# Mutating a minibinder against a Flavobacteriaceae DUF6527 protein

The target is a DUF6527 family protein from Flavobacteriaceae, possibly one domain of a longer chain. The site consists mostly of strands, with loops around their edges, and the binder is a largely helical, 69-residue miniprotein.

Target sequence: MKPVIELQKSDEGLQAFFECPGCGNMHGLNINGTKRPNWKYTGTESKPTFSPSILTRWVSVPRNPEEDENGNYILGSDGRIKGAKNEVCHSFVTNGKIRFLNDCTHELAGKTVDLKPIE

Starting binder: VNFYFKSEEELDEFARRMARLERRRARRKGKKEEKEISYNEAQQLLSTLGASEEEILEVYLKINEYLRQ

Here is the predicted structure of the unmutated complex.
């Protein structure tokens, strides 16, 4: 079976990295140590379990933001670049499957899928 | 200020490892992708590790430097 996570060991402790099928980004976790934040990793590299849930938030910005006649980005009513959106990726990983909670802003919200091979 | 990496050497080694991983992902997709990651990708990767904003910026720049090799 192919691994779905890459484990690394450094002076900082153990880390695990995997590709998120929901948001498409890599997630990196400190595992089985005391460095905060930290996750408990169990299982295998092909069927990992992480605890607790994994929550990431960011602000996405349109590729070509609107500009005024002076070349300044037009701002929305919240003071951010117009079209900026709050994004969420929130999941549980159990036995090599990732379950996305309903607060995710990507298309796999509320769904469970297999993690991808890391290679 | 609390730093995640204990030295510039450790930070550089981490960036090299991440660039290799990212290069493997690009080859698996069979695409001619632009060889860089976004700042948001670096922020998501490193914030869950507990890296400072200064470290996130530096790692972001180094990963992209190594992706362009």
């Amino acid at each position: 079976m192919k691994p779905v996570i890459e484990l690394q060991k450094s002076d900082e402790g153990l880390q695990a990295f995997f590709e998120c099928p929901g948001c498409g980004n890599m997630h990196g976790l400190n595992i089985n140590g005391t460095k905060r934040p930290n996750w408990k990793y169990t299982g295998t590299e092909s069927k990992p379990t992480f605890s607790p849930s994994i929550l990431t938030r960011w602000v996405s910005v349109p590729r070509n933001p609107e500009e005024d006649e002076n070349g300044n980005y037009i701002l929305g009513s919240d003071g951010r670049i117009k079209g900026a959106k709050n994004e969420v990726c929130h999941s549980f990983v159990t036995n090599g499957k990732i379950r996305f909670l309903n607060d995710c802003t990507h298309e796999l919200a509320g769904k469970t899928v297999d993690l991808k091979p890391i290679e | 200020v609390n730093f995640y990496f204990k030295s510039e050497e450790e930070l550089d080694e981490f960036a090299r490892r991440m660039a290799r991983l990212e290069r493997r992902r690009a080859r698996r997709k069979g695409k001619k992708e632009e060889k860089e990651i976004s700042y948001n990708e670096a922020q998501q990767l490193l914030s869950t590790l507990g890296a400072s904003e200064e470290e996130i910026l530096e790692v972001y720049l180094k990963i992209n430097e190594y992706l362009r090799q």

In the starting model, the binder's first helix lies along target Gln8, Phe17, Glu19 and Met26, while its second runs from Trp58 toward Asn30. Nothing here is measured: the structures are predicted, and each effect on binding is a computed judgment of the modelled interface.

Every mutation is in the binder. Each design is made from the best one so far, called the reference, and compared with it.

## Design 1: p.Arg17Lys

The p.Arg17Lys variant is predicted to behave as a binder equivalent to the reference. Arg17, in the first helix, lies against target Gln8 and hydrogen bonds to it. Lysine keeps the packing and the charge but loses the bond, which suggests that this bond contributes little. Arginine stays.

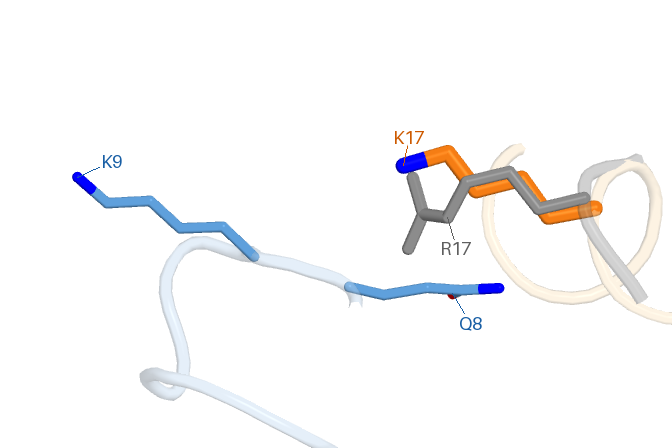
p.Arg17Lys beside target Gln8 and Lys9, with the old side chain in gray, the new one in orange and target residues in blue. Only one of the repeated predictions is pictured each time, with dashes for its possible hydrogen bonds; only those that persist from model to model count as bonds in the text.

## Design 2: p.Leu45Glu

With p.Leu45Glu, predicted binding is far weaker. Leu45, in the second helix, rests on the hydrophobic side chains of target Phe17 and Met26. With glutamate, the model cannot place the binder reliably, so there are no new contacts to inspect. The likely problem is the cost of stripping water from a carboxylate to bury it on a greasy surface. Leucine stays.

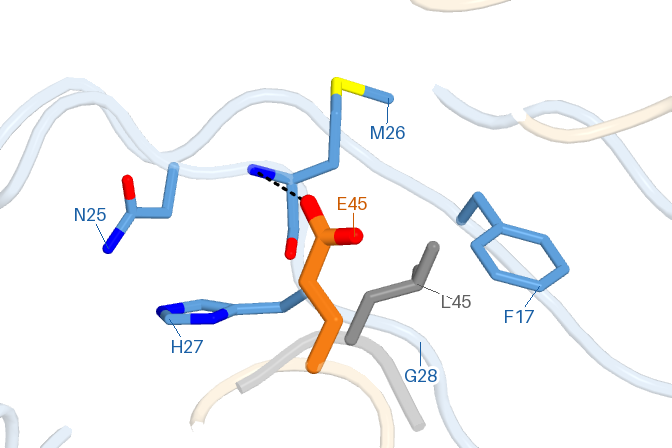
p.Leu45Glu with target Phe17 and the stretch from Asn25 to Gly28.

## Design 3: p.Arg28Lys

Per the model, p.Arg28Lys probably leaves recognition of the target intact. Arg28, in the first helix, forms a salt bridge with target Glu19 and a hydrogen bond to the Glu119 backbone. Lysine gives these up and bonds to the Pro117 backbone, while binder Gln44 picks up a bond to target Thr56. Either the new bonds compensate or this salt bridge is dispensable. The reference is unchanged.

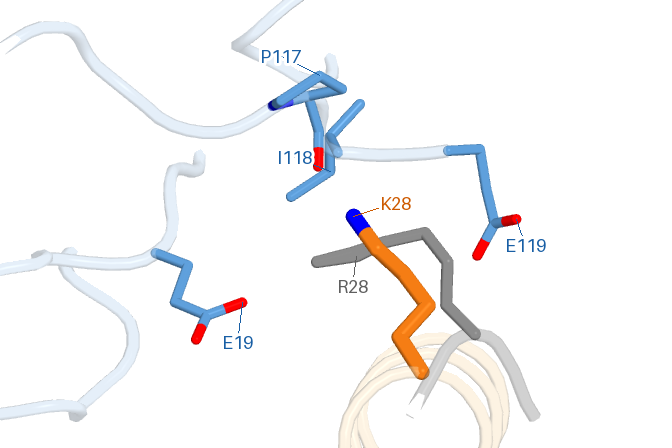
p.Arg28Lys near target Glu19, Pro117, Ile118 and Glu119.

## Design 4: p.Tyr4Arg and p.Leu49Gln

Together, p.Tyr4Arg and p.Leu49Gln are expected to leave the binder far less able to bind. Tyr4, in the N-terminal loop, touches target Glu12 and Lys35 and hydrogen bonds to Gln15 and Asn30. Leu49, in the second helix, sits against target Gln15, Phe17, Gly28 and Leu29, and its backbone bonds to Asn30.

The double mutant has no dependable modelled position on the target. Replacing an aromatic ring and a hydrophobic side chain may undo this whole end of the interface, but this design cannot apportion the blame. Neither mutation is kept.

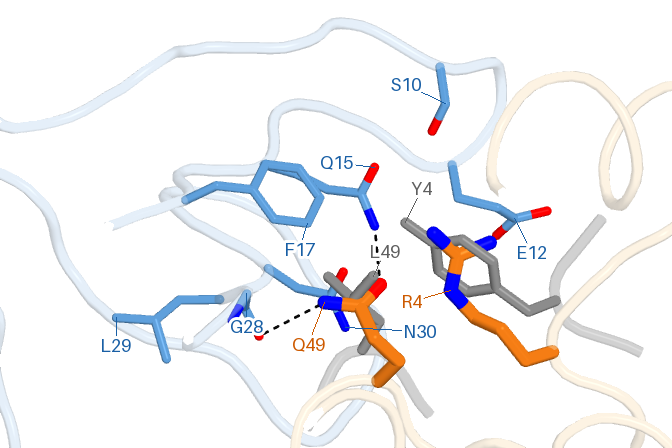
p.Tyr4Arg and p.Leu49Gln among target Ser10, Glu12, Gln15, Phe17 and Gly28 to Asn30.

## Design 5: p.Glu34Pro

The computed effect of p.Glu34Pro on binding is neutral. Position 34 is in a binder loop, and neither residue makes a consistent contact with the target. Proline restricts the backbone, which this loop apparently accommodates without benefit. Glutamate stays.

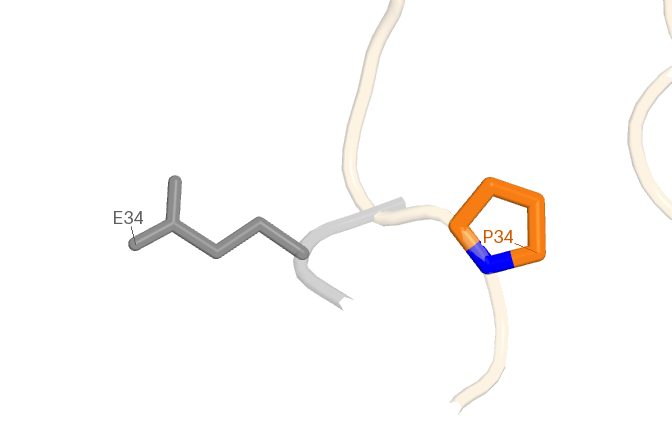
p.Glu34Pro, with the old binder overlaid on the new pose and no target residue close enough to draw.

## Design 6: p.Ser47Gln

The p.Ser47Gln variant comes out as an improved binder in the prediction. Ser47, in the second helix, only grazes target Pro37. The longer glutamine lies against target Thr56 and hydrogen bonds to the Arg57 backbone. Reach is a plausible explanation, since the amide can meet a strand backbone that serine does not.

Elsewhere, binder Gln44 switches its hydrogen bond from target Asn25 to Thr56, and binder Tyr4 settles against target Asn30. This design becomes the reference.

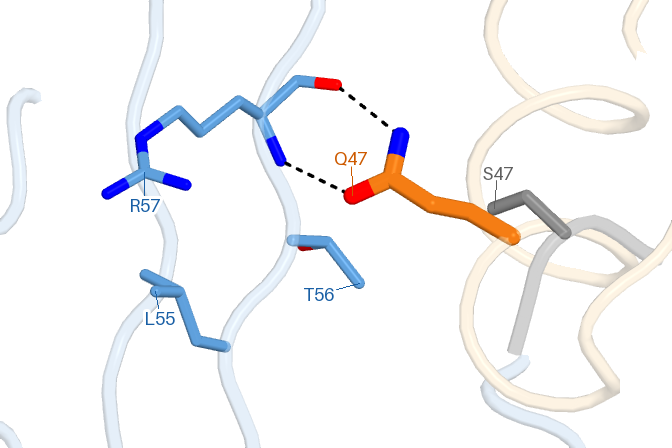
p.Ser47Gln alongside target Leu55, Thr56 and Arg57.

## Design 7: p.Gln44Val

The p.Gln44Val variant is predicted to bind much more tightly than the reference. Gln44, also in the second helix, touches target Asn25 and Trp58 and hydrogen bonds to Thr56. Valine cannot make that bond, but it nestles against Asn25, Thr56 and Trp58 alike. Binder Arg25 also loses contact with target Met26.

My reading is that this niche beside a tryptophan suits a compact, nonpolar side chain. A partly buried amide must give up its bonds to water, and the bond to Thr56 may not repay that cost. Val44 joins Gln47 in the reference.

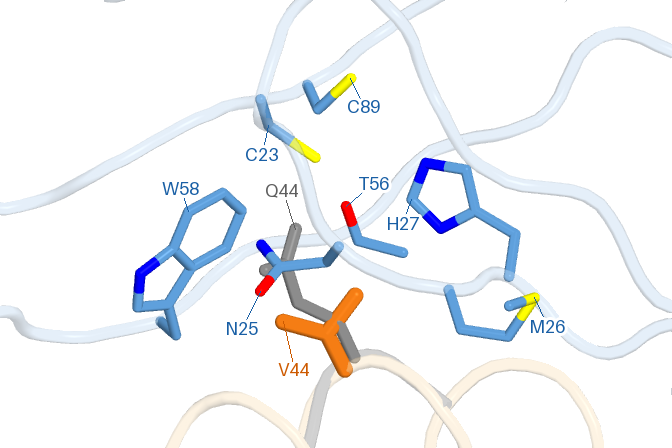
p.Gln44Val surrounded by target residues including Asn25, Thr56 and Trp58.

## Design 8: p.Leu49Met

According to the model, p.Leu49Met probably makes little difference to recognition. In the current reference, Leu49 lies against target Gly28, Leu29 and Asn30. Methionine keeps Gly28 and the backbone bond to Asn30 but leans toward Gln15 and Phe17, and binder Tyr4 loses its bond to target Gln15. This looks like an even trade between similarly sized hydrophobic residues. Leucine stays.

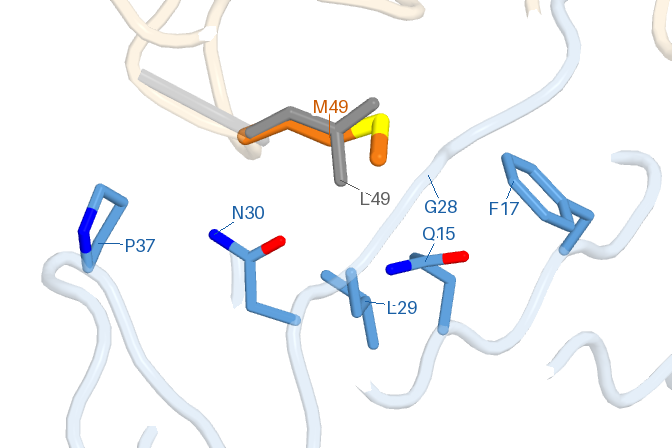
p.Leu49Met near target Gln15, Phe17, Gly28 to Asn30 and Pro37.

## Design 9: p.Tyr60Trp

The p.Tyr60Trp mutation is expected to leave the binder just as able to bind. Position 60 is in the third helix, where neither ring has a lasting contact with the target, so the extra aromatic surface seems to have nothing to engage. Small contact shifts elsewhere bring no net change, and tyrosine stays.

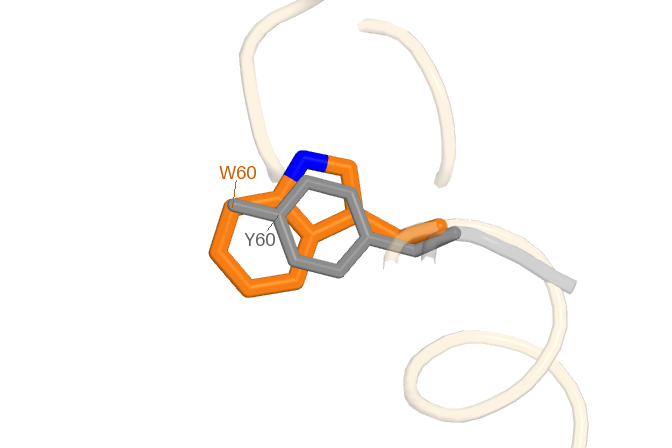
p.Tyr60Trp, with no target residue near enough to show.

## Design 10: p.Glu65Ala

For p.Glu65Ala, the predicted effect is negligible. This is another third-helix position that is off the interface both before and after mutation. Alanine favors helices and removes a negative charge, but neither property appears to matter for binding here. The reference keeps glutamate.

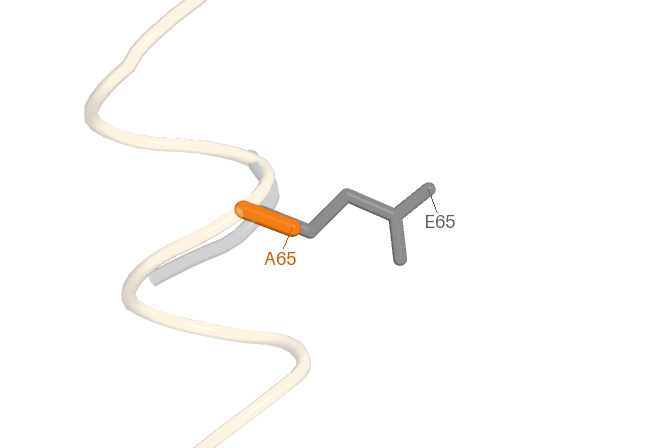
p.Glu65Ala, with no target residue within drawing distance.

## Design 11: p.Arg25Ser and p.Leu49Met

Combining p.Arg25Ser with p.Leu49Met gives a severely compromised binder in the model. Arg25, in the first helix, lies against target Glu19, forms a salt bridge with it and hydrogen bonds to the Gly24 backbone. Serine manages only a hydrogen bond to Glu19. Met49 again contacts target Gln15, Phe17 and Gly28.

Since methionine alone is predicted to be neutral, suspicion falls on losing the arginine, though the mutations may also interact. Both are dropped.

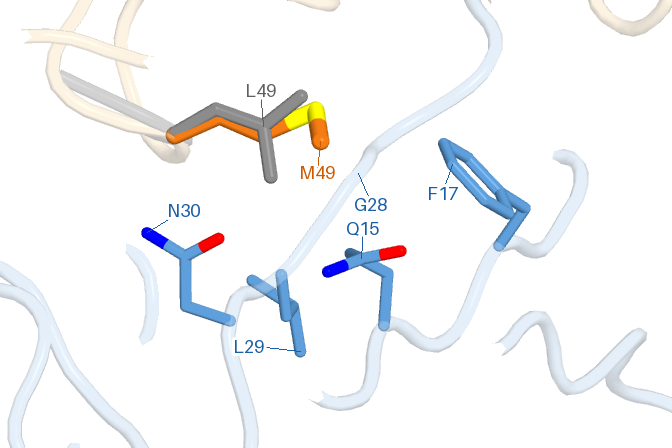
The p.Leu49Met mutation of this design, with target Gln15, Phe17 and Gly28 to Asn30.

## Design 12: p.Arg25Ser

On its own, p.Arg25Ser is predicted to bind less tightly than the reference. Serine again bonds to target Glu19 but loses the salt bridge, the packing and the link to Gly24. Arginine's length and charge probably let it span these partners as a short, neutral side chain cannot.

The loss is smaller than in the double mutant, so Met49 may be less harmless once Arg25 is gone. The contacts do not show why. Arginine stays.

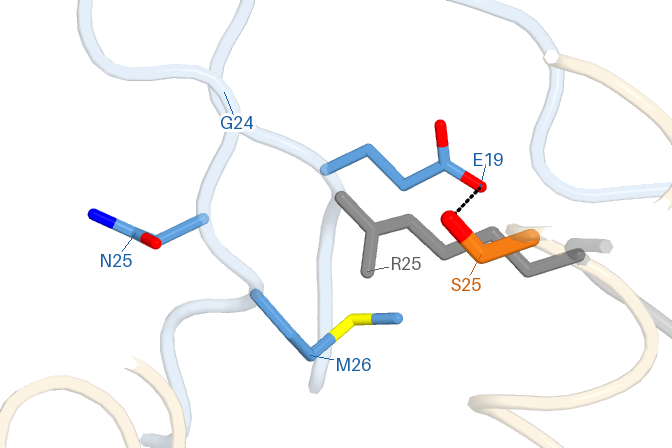
p.Arg25Ser facing target Glu19, Gly24, Asn25 and Met26.

## Design 13: p.Leu49His

The model indicates that p.Leu49His probably impairs recognition. Histidine still touches target Gly28 but loses leucine's contacts with Leu29 and Asn30, including the backbone hydrogen bond. Binder Tyr4 also loses its bond to target Gln15. A flat, polar ring seems to fit less well than the flexible, nonpolar chains of leucine and methionine. The mutation is dropped.

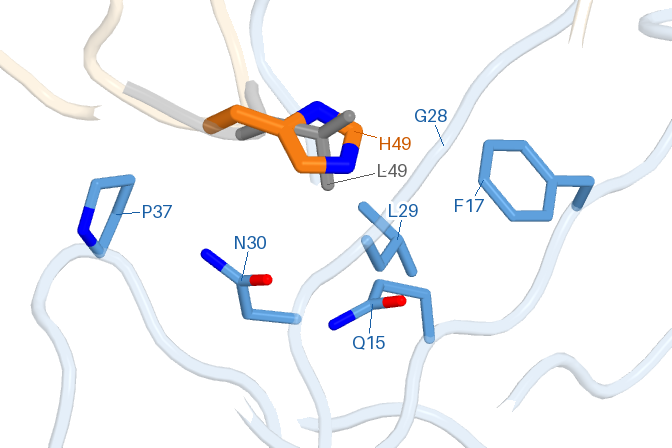
p.Leu49His beside target Gln15, Phe17, Gly28 to Asn30 and Pro37.

## Design 14: p.Met18Gln and p.Glu22Phe

The pair p.Met18Gln and p.Glu22Phe is expected to leave the binder better able to bind. Both positions are in the first helix. Met18 rests on target Phe17, and glutamine preserves that contact while adding a hydrogen bond to Gln8. Glu22 has no regular partner, whereas phenylalanine packs against target Met26, a natural match for an aromatic ring.

Binder Phe5 also gains contact with target Glu12, while binder Arg25 loses its salt bridge to target Glu19. Neither mutation is tried alone, so the credit belongs to the pair. Both enter the reference.

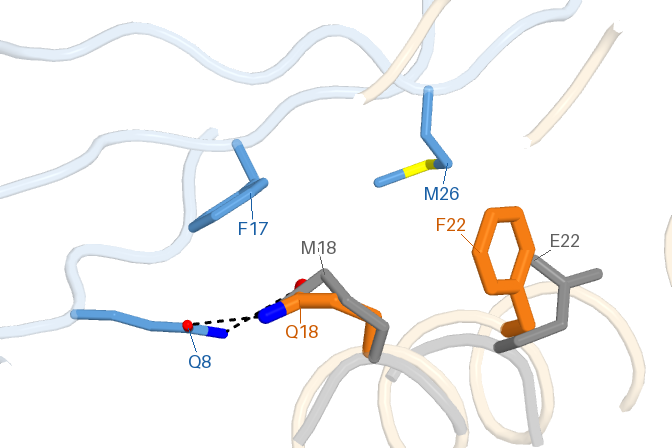
p.Met18Gln and p.Glu22Phe with target Gln8, Phe17 and Met26.

## Design 15: p.Val44Gln

The computed effect of p.Val44Gln is strongly unfavorable. Restoring glutamine brings back the hydrogen bond to target Thr56 and keeps the contacts with Asn25 and Trp58, but sacrifices valine's packing against Thr56. This mirrors design 7 in a different background, strengthening the inference that nonpolar fit is worth more here than a hydrogen bond. Valine stays.

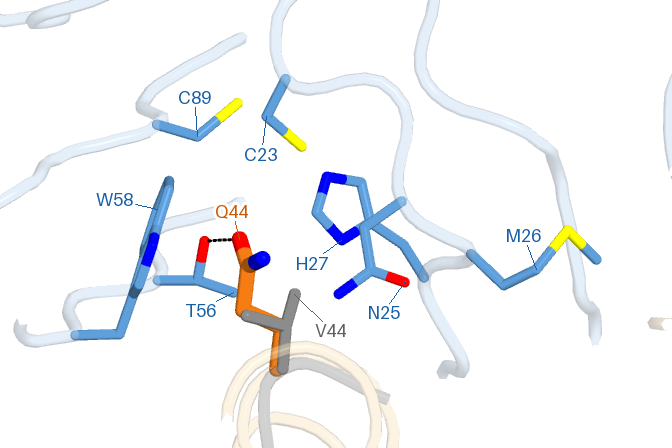
p.Val44Gln amid target residues including Asn25, Thr56 and Trp58.

## Design 16: p.Leu49Gln

The p.Leu49Gln variant is modelled as a much poorer binder. Glutamine keeps target Gly28 and the backbone bond to Asn30, but trades the packing on Leu29 and Asn30 for Phe17. Binder Tyr4 loses its bond to target Gln15 and its packing against Asn30.

Methionine shifts in a similar direction at no predicted cost, so polarity is the likelier culprit: the amide lies by Phe17 with no hydrogen bond to the target. This mutation could account for much of the loss in design 4, leaving the effect of p.Tyr4Arg unknown. Leucine stays.

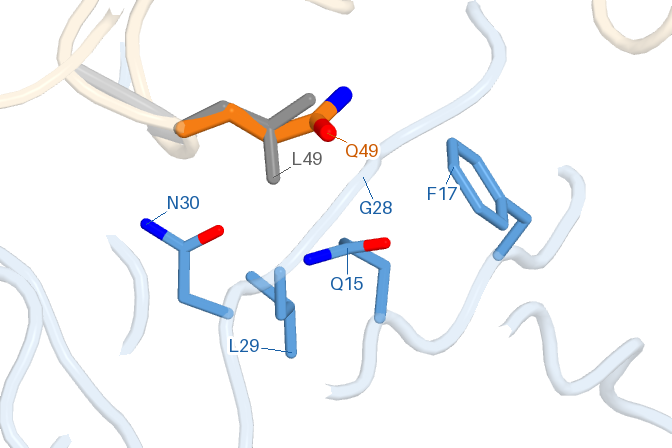
p.Leu49Gln next to target Gln15, Phe17 and Gly28 to Asn30.

## Design 17: p.Glu10Met

The p.Glu10Met variant is predicted to bind about as tightly as the reference. Glu10, in the first helix, touches target Asp11 and Glu12, placing like charges close together. Methionine removes that repulsion and keeps contact only with Asp11. Water may already screen the charges at this loop, or the lost contact may offset the relief. Glutamate stays.

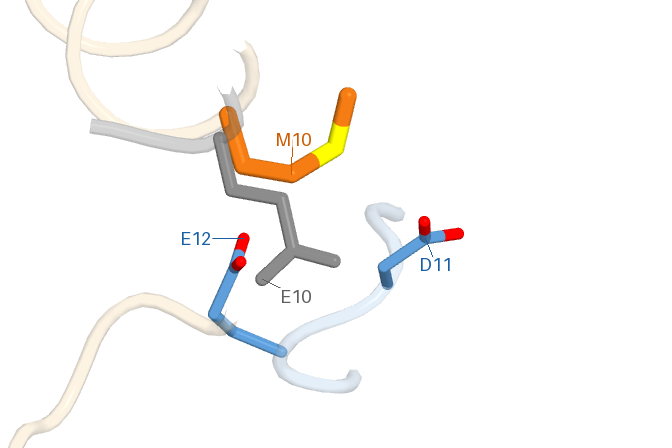
p.Glu10Met near target Asp11 and Glu12.

## The resulting binder

The best overall is design 14, carrying p.Met18Gln, p.Glu22Phe, p.Gln44Val and p.Ser47Gln. Its interface is modelled with confidence, and its predicted binding is far better than that of the starting binder.

Final sequence: VNFYFKSEEELDEFARRQARLFRRRARRKGKKEEKEISYNEAQVLLQTLGASEEEILEVYLKINEYLRQ

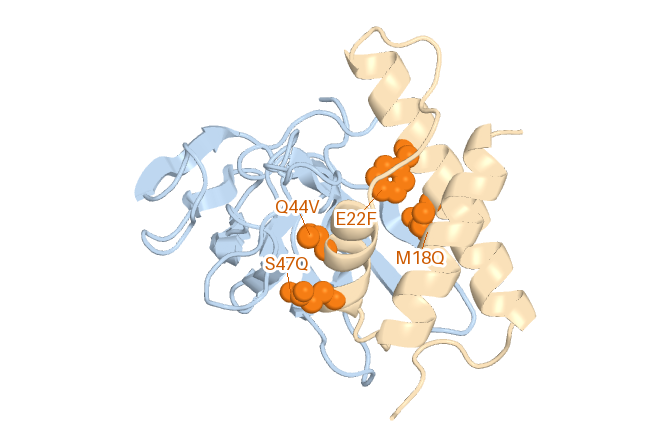
The whole final complex, with the target in pale blue, the binder in pale orange and side chains that differ from the start as orange spheres.

## What this target wants from a binder

The predictions favor nonpolar side chains along the binder's second helix: compact Val44 against target Asn25, Thr56 and Trp58, Leu45 on Phe17 and Met26, and leucine or methionine at 49 beside Gly28. Next to these, they favor Gln47, a polar residue long enough to reach the target's Arg57 backbone.

On the binder's first helix, they favor a long, basic Arg25 by target Glu19 and Gly24. They also favor Gln18 and Phe22 as a pair, offering an amide to target Gln8 and a ring to Met26. Lysine is tolerated at 17 or 28, while the mutations tried at 10, 34, 60 and 65 bring no predicted gain.

The changes to avoid, by these predictions, are glutamine at 44, glutamate at 45, glutamine or histidine at 49, and serine at 25, especially together with Met49.